# A nanobody against a HalOD1 domain, step by step

Our target was a HalOD1 output domain-containing protein from Haloarculaceae.

Target sequence: MEHPKTLATSAEFVESVSPLEFDTESESFRATYHSGHDSTSLAVIAVVATALDREPQNLTPLQSVIEVDALDILMGSSTGPSNCDRISFAYHGFELTVTNEGVIKATSSRE

Starting nanobody: EVQLVESGGGVVQPGGSLRLSCAASGSISSADYVAWYRQAPGKQRELVALIIFDGNTKSADSVKGRFTISRVNAKDTVYLQMNSLRPEDTALYYCYMFDSRGEENYNYWGQGTLVTVSS

Structure prediction before any mutation:
Amino acid sequence: MEHPKTLATSAEFVESVSPLEFDTESESFRATYHSGHDSTSLAVIAVVATALDREPQNLTPLQSVIEVDALDILMGSSTGPSNCDRISFAYHGFELTVTNEGVIKATSSRE
Amino acid sequence: EVQLVESGGGVVQPGGSLRLSCAASGSISSADYVAWYRQAPGKQRELVALIIFDGNTKSADSVKGRFTISRVNAKDTVYLQMNSLRPEDTALYYCYMFDSRGEENYNYWGQGTLVTVSS
Repeated sequence: MEHPKTLATSAEFVESVSPLEFDTESESFRATYHSGHDSTSLAVIAVVATALDREPQNLTPLQSVIEVDALDILMGSSTGPSNCDRISFAYHGFELTVTNEGVIKATSSRE
Repeated sequence: EVQLVESGGGVVQPGGSLRLSCAASGSISSADYVAWYRQAPGKQRELVALIIFDGNTKSADSVKGRFTISRVNAKDTVYLQMNSLRPEDTALYYCYMFDSRGEENYNYWGQGTLVTVSS
């Protein structure tokens, strides 16, 4: 299982994303990030890119599946803490769940 | 397919108030969240406020304390109460609904309602 080495430490990517843990029974990836300091939308991109072993630029744009500014505000990446406990959405064949405690879970969706 | 119809826009003086309505043709209470966006000519669309299925709300800093989003489930309608309006609030205001079910995301936009704040 890889950690997020494909995530550049440059200004374009999230440095706080933990190594991905993978649970073969549930076919899900899990990571954490610092939601008070880093963008939720970029952390989601980082997790999915790492899970698929792809460059972020080769992913379907996250904006095409969810409004990224809404996601960032819901999860507290802008100003002030978020009141939203969690949000889920479909992206790249995963059901993504993001919590207000900085947990990202990507679970394989079935057809 | 859900249709969203905004209303309540108009011309108002600085310091005035307006209430925008967003009526949905389907259940708005089951959506993951509903939001108001706005776009001034030549500018990018920006989030104004949102309300989550459980009733929790968030607002952009530029409108915090002046705008309040609310929902009336019996009417499948979301409102934006806008107080202390300023000329920079002039924009086309859009309703947006997001709902994720299983393996699909549903994104719905209204056509917009115009708010003009001028002396």

All the structures and binding outcomes here came from a model, and none was measured. Numbering runs sequentially along each chain, without an antibody scheme.

## How the nanobody sat

The binder's Tyr33, Leu47, Leu50 and Ile52 covered a hydrophobic patch around the target's helical residues Ala70, Ile73 and Leu74. Its framework met two target acids: Tyr37 hydrogen-bonded to Asp69, and Arg45 formed a salt bridge with Glu67. CDR3 reached across to the target strand carrying Phe89 and Ala90.

At each step, a script made changes to the best design so far, the current lead, and the result was compared with that lead.

## CDR3 and the patch around Leu74

Consider first N107Q, which improved predicted binding. The binder's Asn107, in CDR3, had only grazed the target's Val65 and Ile66. Glutamine hydrogen-bonded to the backbone of the target's Ser64 and Val65, probably because its extra carbon brought the amide within reach. This design became the current lead.

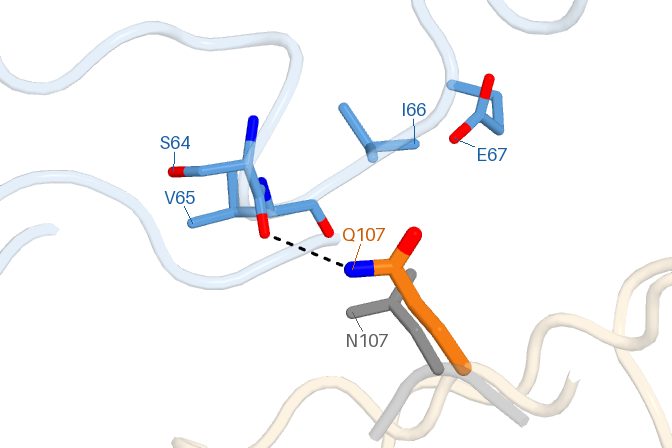
N107Q beside the target's Ser64 and Val65, with the old side chain in gray, the new one in orange and target residues in blue. These views use one predicted model apiece and draw its polar contacts as dashes; some don't hold up in repeat predictions, and the text doesn't count them.

Our model estimated that S100F, also in CDR3, diminished binding. Ser100 had hydrogen-bonded to the backbone of the target's Ser88, and the variant could not be placed reliably. In this design, the ring may not have made up for losing a small polar residue. The change was set aside.

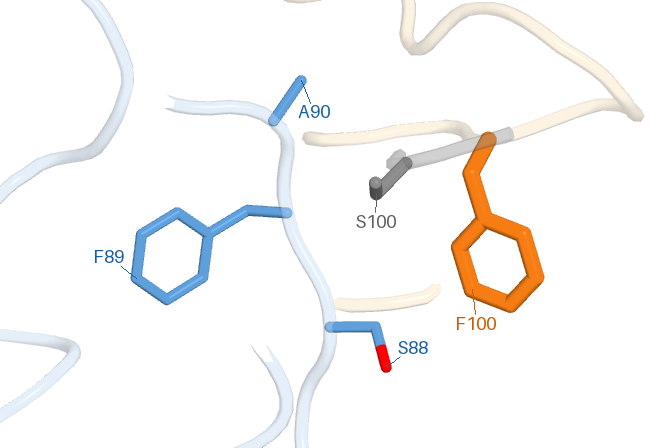
S100F overlaid on the earlier pose, near the target's Ser88, Phe89 and Ala90.

The model said that I52L and N105S together greatly weakened the interface. Ile52, in CDR2, had rested against the target's Leu74 and Cys84, while Asn105, in CDR3, had hydrogen-bonded to the backbone of the target's Ala90. No dependable pose emerged. Either the different branching or the shorter polar side chain could have been responsible, and neither was kept.

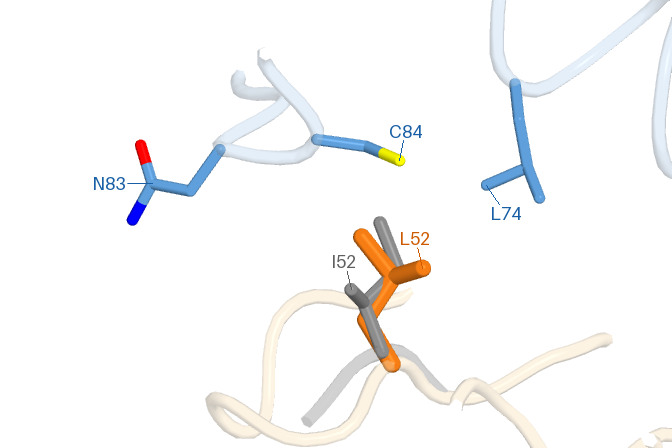
I52L near the target's Leu74, Asn83 and Cys84.

With Y33R, predicted affinity fell sharply. The tyrosine, in CDR1, had nestled against the target's Ala70, Leu74 and Ile87, whereas the arginine variant had no trustworthy placement. A charge was probably costly among those nonpolar neighbors, and tyrosine stayed.

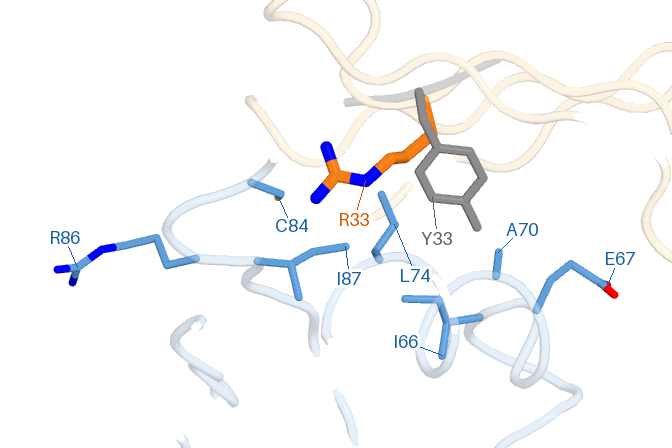
Y33R overlaid on the earlier pose, near the target's Ala70, Leu74 and Ile87.

Introducing D99E and Q107F into CDR3 kept predicted affinity about level. Neither acid at position 99 touched the target consistently. Phe107 traded glutamine's hydrogen bonds for contact with the target's Val65. Meanwhile, the binder's Asn105 gained a bond to that valine's backbone and Ser100 met the target's Phe89. These gains may have offset the loss, but the lead did not change.

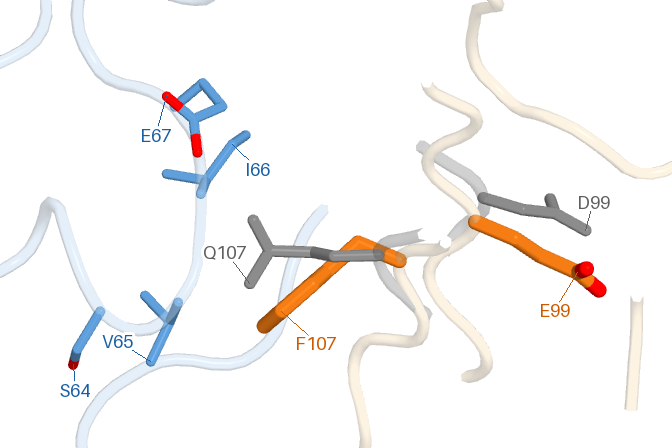
Q107F and D99E, with the target's Ser64, Val65, Ile66 and Glu67.

Relative to the current lead, L50I with Y96G made a much poorer predicted binder. Leu50, in CDR2, had touched the target's Ala70 and Leu74, and Tyr96, at the base of CDR3, had lain against the target's Glu67. The variant's position was uncertain. Removing a whole ring was the more drastic change, though this step could not separate the two. Both were dropped.

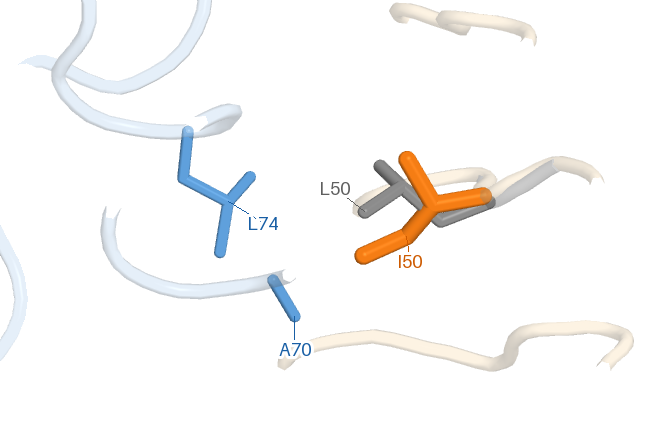
L50I overlaid on the earlier pose, near the target's Ala70 and Leu74.

## Along the CDR3 loop

Next came E103G, which left predicted binding about the same. Glutamate had touched the target's Ser109, while glycine merely brushed the target's Ala90, and the binder's Ser100 picked up contact with the target's Phe89. The glutamate apparently contributed little, and the lead stood.

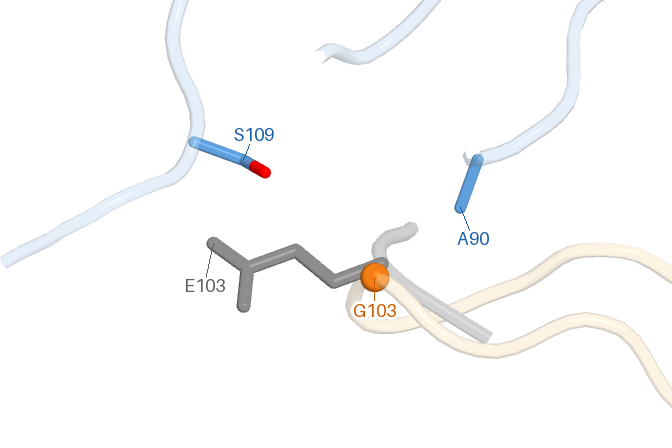
E103G near the target's Ala90 and Ser109.

Our model estimated that F98Y cut binding severely. Phe98 had pressed against the target's Ile66, and with tyrosine the complex could not be modelled with confidence. The only addition was a hydroxyl, which suggested a snug, nonpolar site with no room or partner for it. Phenylalanine stayed.

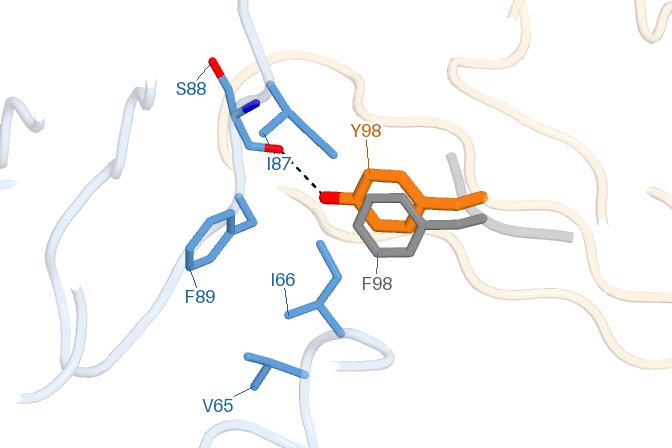
F98Y among the target's Val65, Ile66, Ile87 and Phe89.

According to the model, Y96R greatly weakened the interface. Tyrosine had lain along the target's Glu67, so arginine might have offered a salt bridge, but no reliable pose resulted. The ring's shape seemed to matter more than an opposite charge, and the change was discarded.

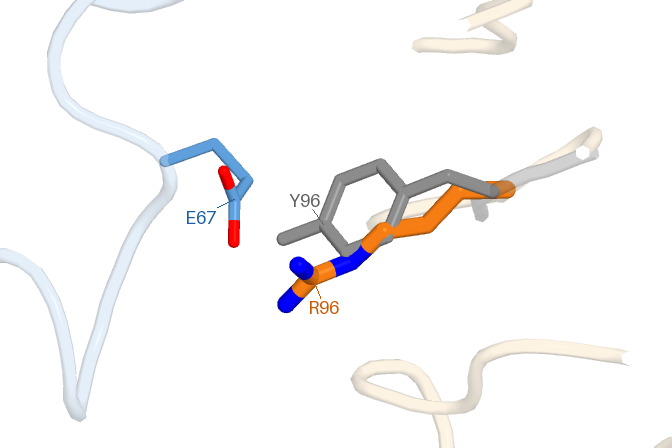
Y96R overlaid on the earlier pose, beside the target's Glu67.

With N105D, computed affinity dropped steeply. Asn105 had sat against the target's Ala90 and bonded to its backbone, and the variant found no convincing placement. Aspartate has nearly the same shape, but its charged side chain cannot donate a hydrogen bond, which may explain the loss. Asparagine remained.

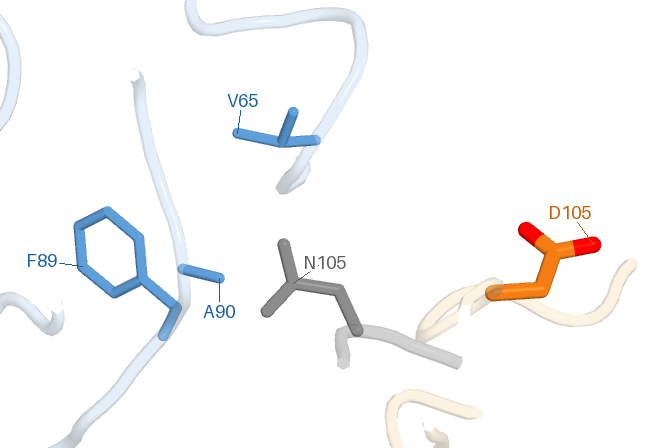
N105D overlaid on the earlier pose, near the target's Val65, Phe89 and Ala90.

Introducing E103T left predicted affinity roughly where it was. Glutamate's contact with the target's Ser109 gave way to glancing touches on the target's Ala90, Glu95 and Ser109. Like glycine, threonine suggested a tolerant position, and the lead still carried only N107Q.

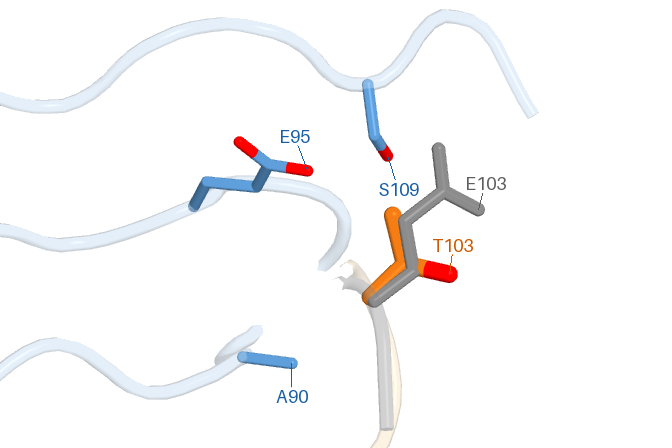
E103T near the target's Ala90, Glu95 and Ser109.

## Around Ala70, Ile73 and Leu74

Compared with the current lead, Y33F made a far better predicted binder. The ring kept the same target neighbors, Ala70, Leu74 and Ile87, but contacts appeared elsewhere. The binder's Leu50 reached the target's Ile73, Tyr96 hydrogen-bonded to the backbone of the target's Glu67, and Ser100 met the target's Phe89. Shedding the hydroxyl probably let the binder settle more closely onto this nonpolar patch, a reading that also fitted the arginine result. This became the current lead.

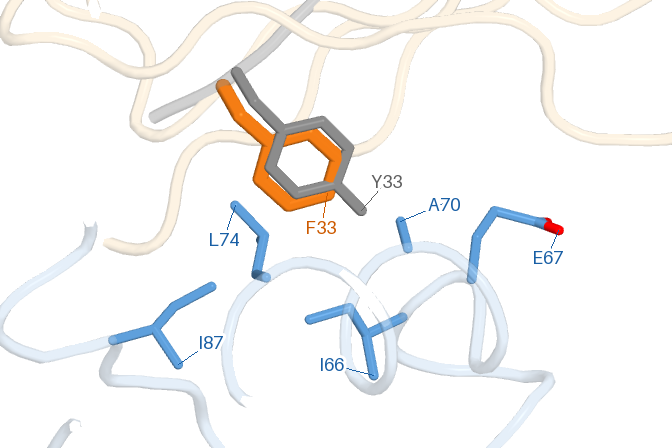
Y33F among the target's Ala70, Leu74 and Ile87.

Take I52Y with Q107Y, a pair that worsened predicted binding greatly. Ile52 had contacted the target's Leu74 and Cys84, and Gln107 had bonded to the backbone of the target's Ser64 and Val65. The variant's pose was unreliable. Since a ring at 107 had been tolerated earlier, crowding at 52 was plausible, but neither tyrosine was tested alone. Neither was kept.

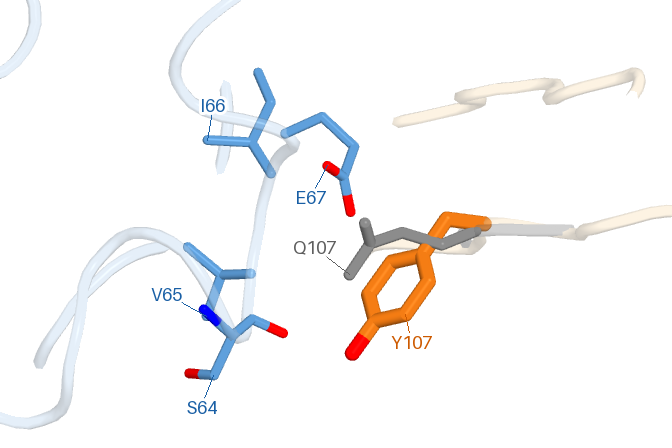
Q107Y overlaid on the earlier pose, near the target's Ser64 and Val65.

Our model estimated that L50R reduced binding. Leucine had spanned the target's Ala70, Ile73 and Leu74. With arginine, the binder sat differently and this residue retained only Ile73. The patch probably disfavored a long, charged side chain, and leucine stayed.

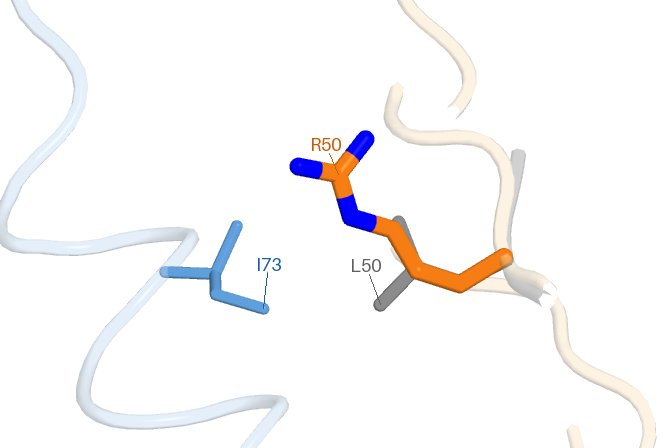
L50R near the target's Ile73, with the old binder overlaid on the new pose.

The model indicated that L50N weakened the interface. The pose again shifted, and asparagine scarcely reached the target's Ile73. It is close to leucine in size, so polarity seemed the likelier problem, and it too was set aside.

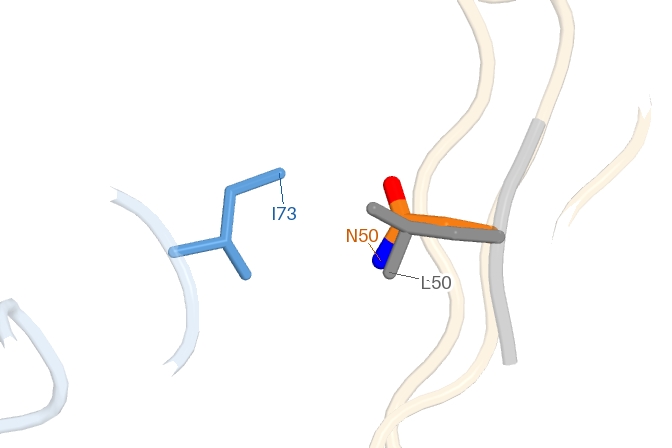
L50N near the target's Ile73, with the old binder overlaid on the new pose.

With L50I, predicted affinity stayed about where it was. Isoleucine preserved the contacts with the target's Ala70, Ile73 and Leu74, although the binder's Ser100 lost touch with the target's Phe89. Either aliphatic side chain seemed to serve, and the lead kept leucine. This also pointed toward Y96G as the trouble in the earlier pair, though that design had lacked Phe33.

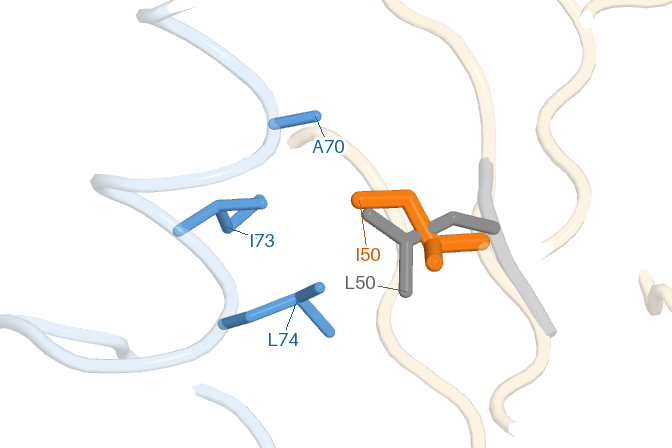
L50I against the target's Ala70, Ile73 and Leu74.

## Cys84, the Phe89 strand and Glu67

Introducing I52T and S100F together raised predicted affinity. The smaller Thr52 kept contact with the target's Cys84 but let go of Leu74. Phe100 gave up serine's backbone hydrogen bond and spread across the target's Ser88, Phe89, Ala90 and Glu95. The binder's Glu103 also came close to that Glu95, a potentially repulsive pairing.

S100F had lowered predicted binding earlier, so Thr52, Phe33 or both may have helped the ring find its place. Neither change could be credited alone, and both entered the current lead.

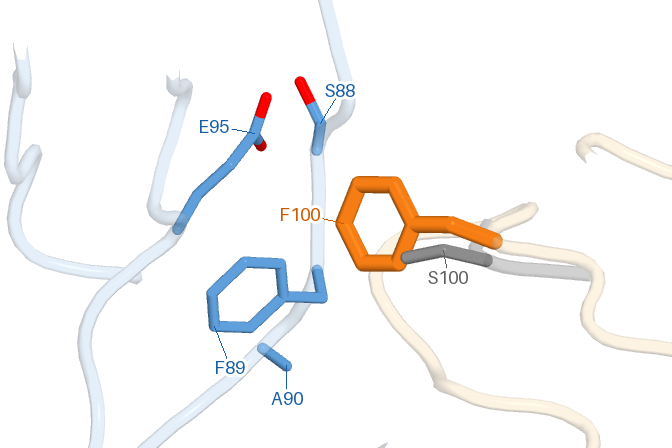
S100F against the target's Ser88, Phe89, Ala90 and Glu95.

Relative to this lead, Y96R made a much poorer predicted binder. Tyr96 had both rested on the target's Glu67 and bonded to its backbone, and the arginine variant again could not be placed reliably. Charge apparently could not replace that fit, so tyrosine stayed.

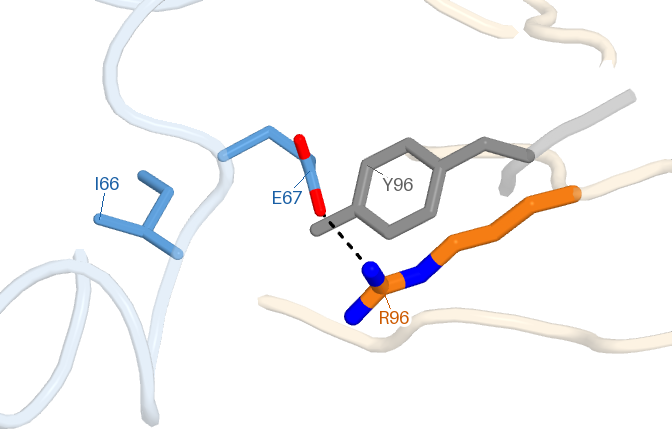
Y96R near the target's Ile66 and Glu67.

## The whole interface

The best design overall carried Y33F, I52T, S100F and N107Q. Its predicted binding was far better than the starting nanobody's, and its interface was modelled with confidence.

Final sequence: EVQLVESGGGVVQPGGSLRLSCAASGSISSADFVAWYRQAPGKQRELVALITFDGNTKSADSVKGRFTISRVNAKDTVYLQMNSLRPEDTALYYCYMFDFRGEENYQYWGQGTLVTVSS

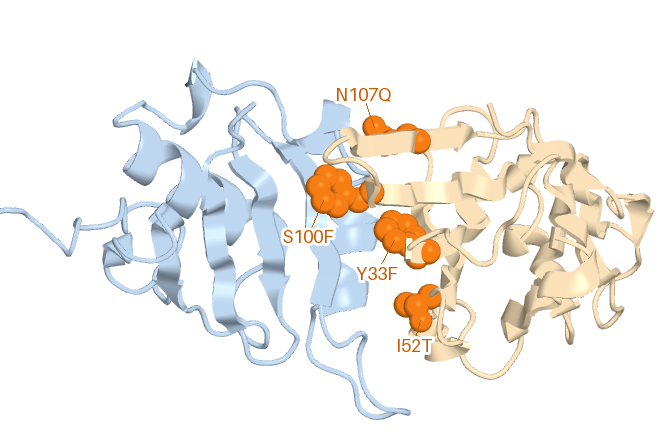
The final complex, with the target in pale blue, the binder in pale orange and the side chains that differ from the start as orange spheres.

So what did this target want? The predictions favored a nonpolar center, with the binder's Phe33 and either leucine or isoleucine at 50 over the target's Ala70 and Leu74, and Phe98 against the target's Ile66. Around it, they favored Tyr96 along the target's Glu67, and the amides Asn105 and Gln107 within reach of target backbone. Phenylalanine at 100 was favored only in the design that also had Thr52 and Phe33, while position 103 was forgiving.

The predictions argued against a ring hydroxyl at binder positions 33 or 98, a charge at 33 or 50, and a polar amide at 50. They also disfavored aspartate at 105, and arginine at 96 even with a target acid next door.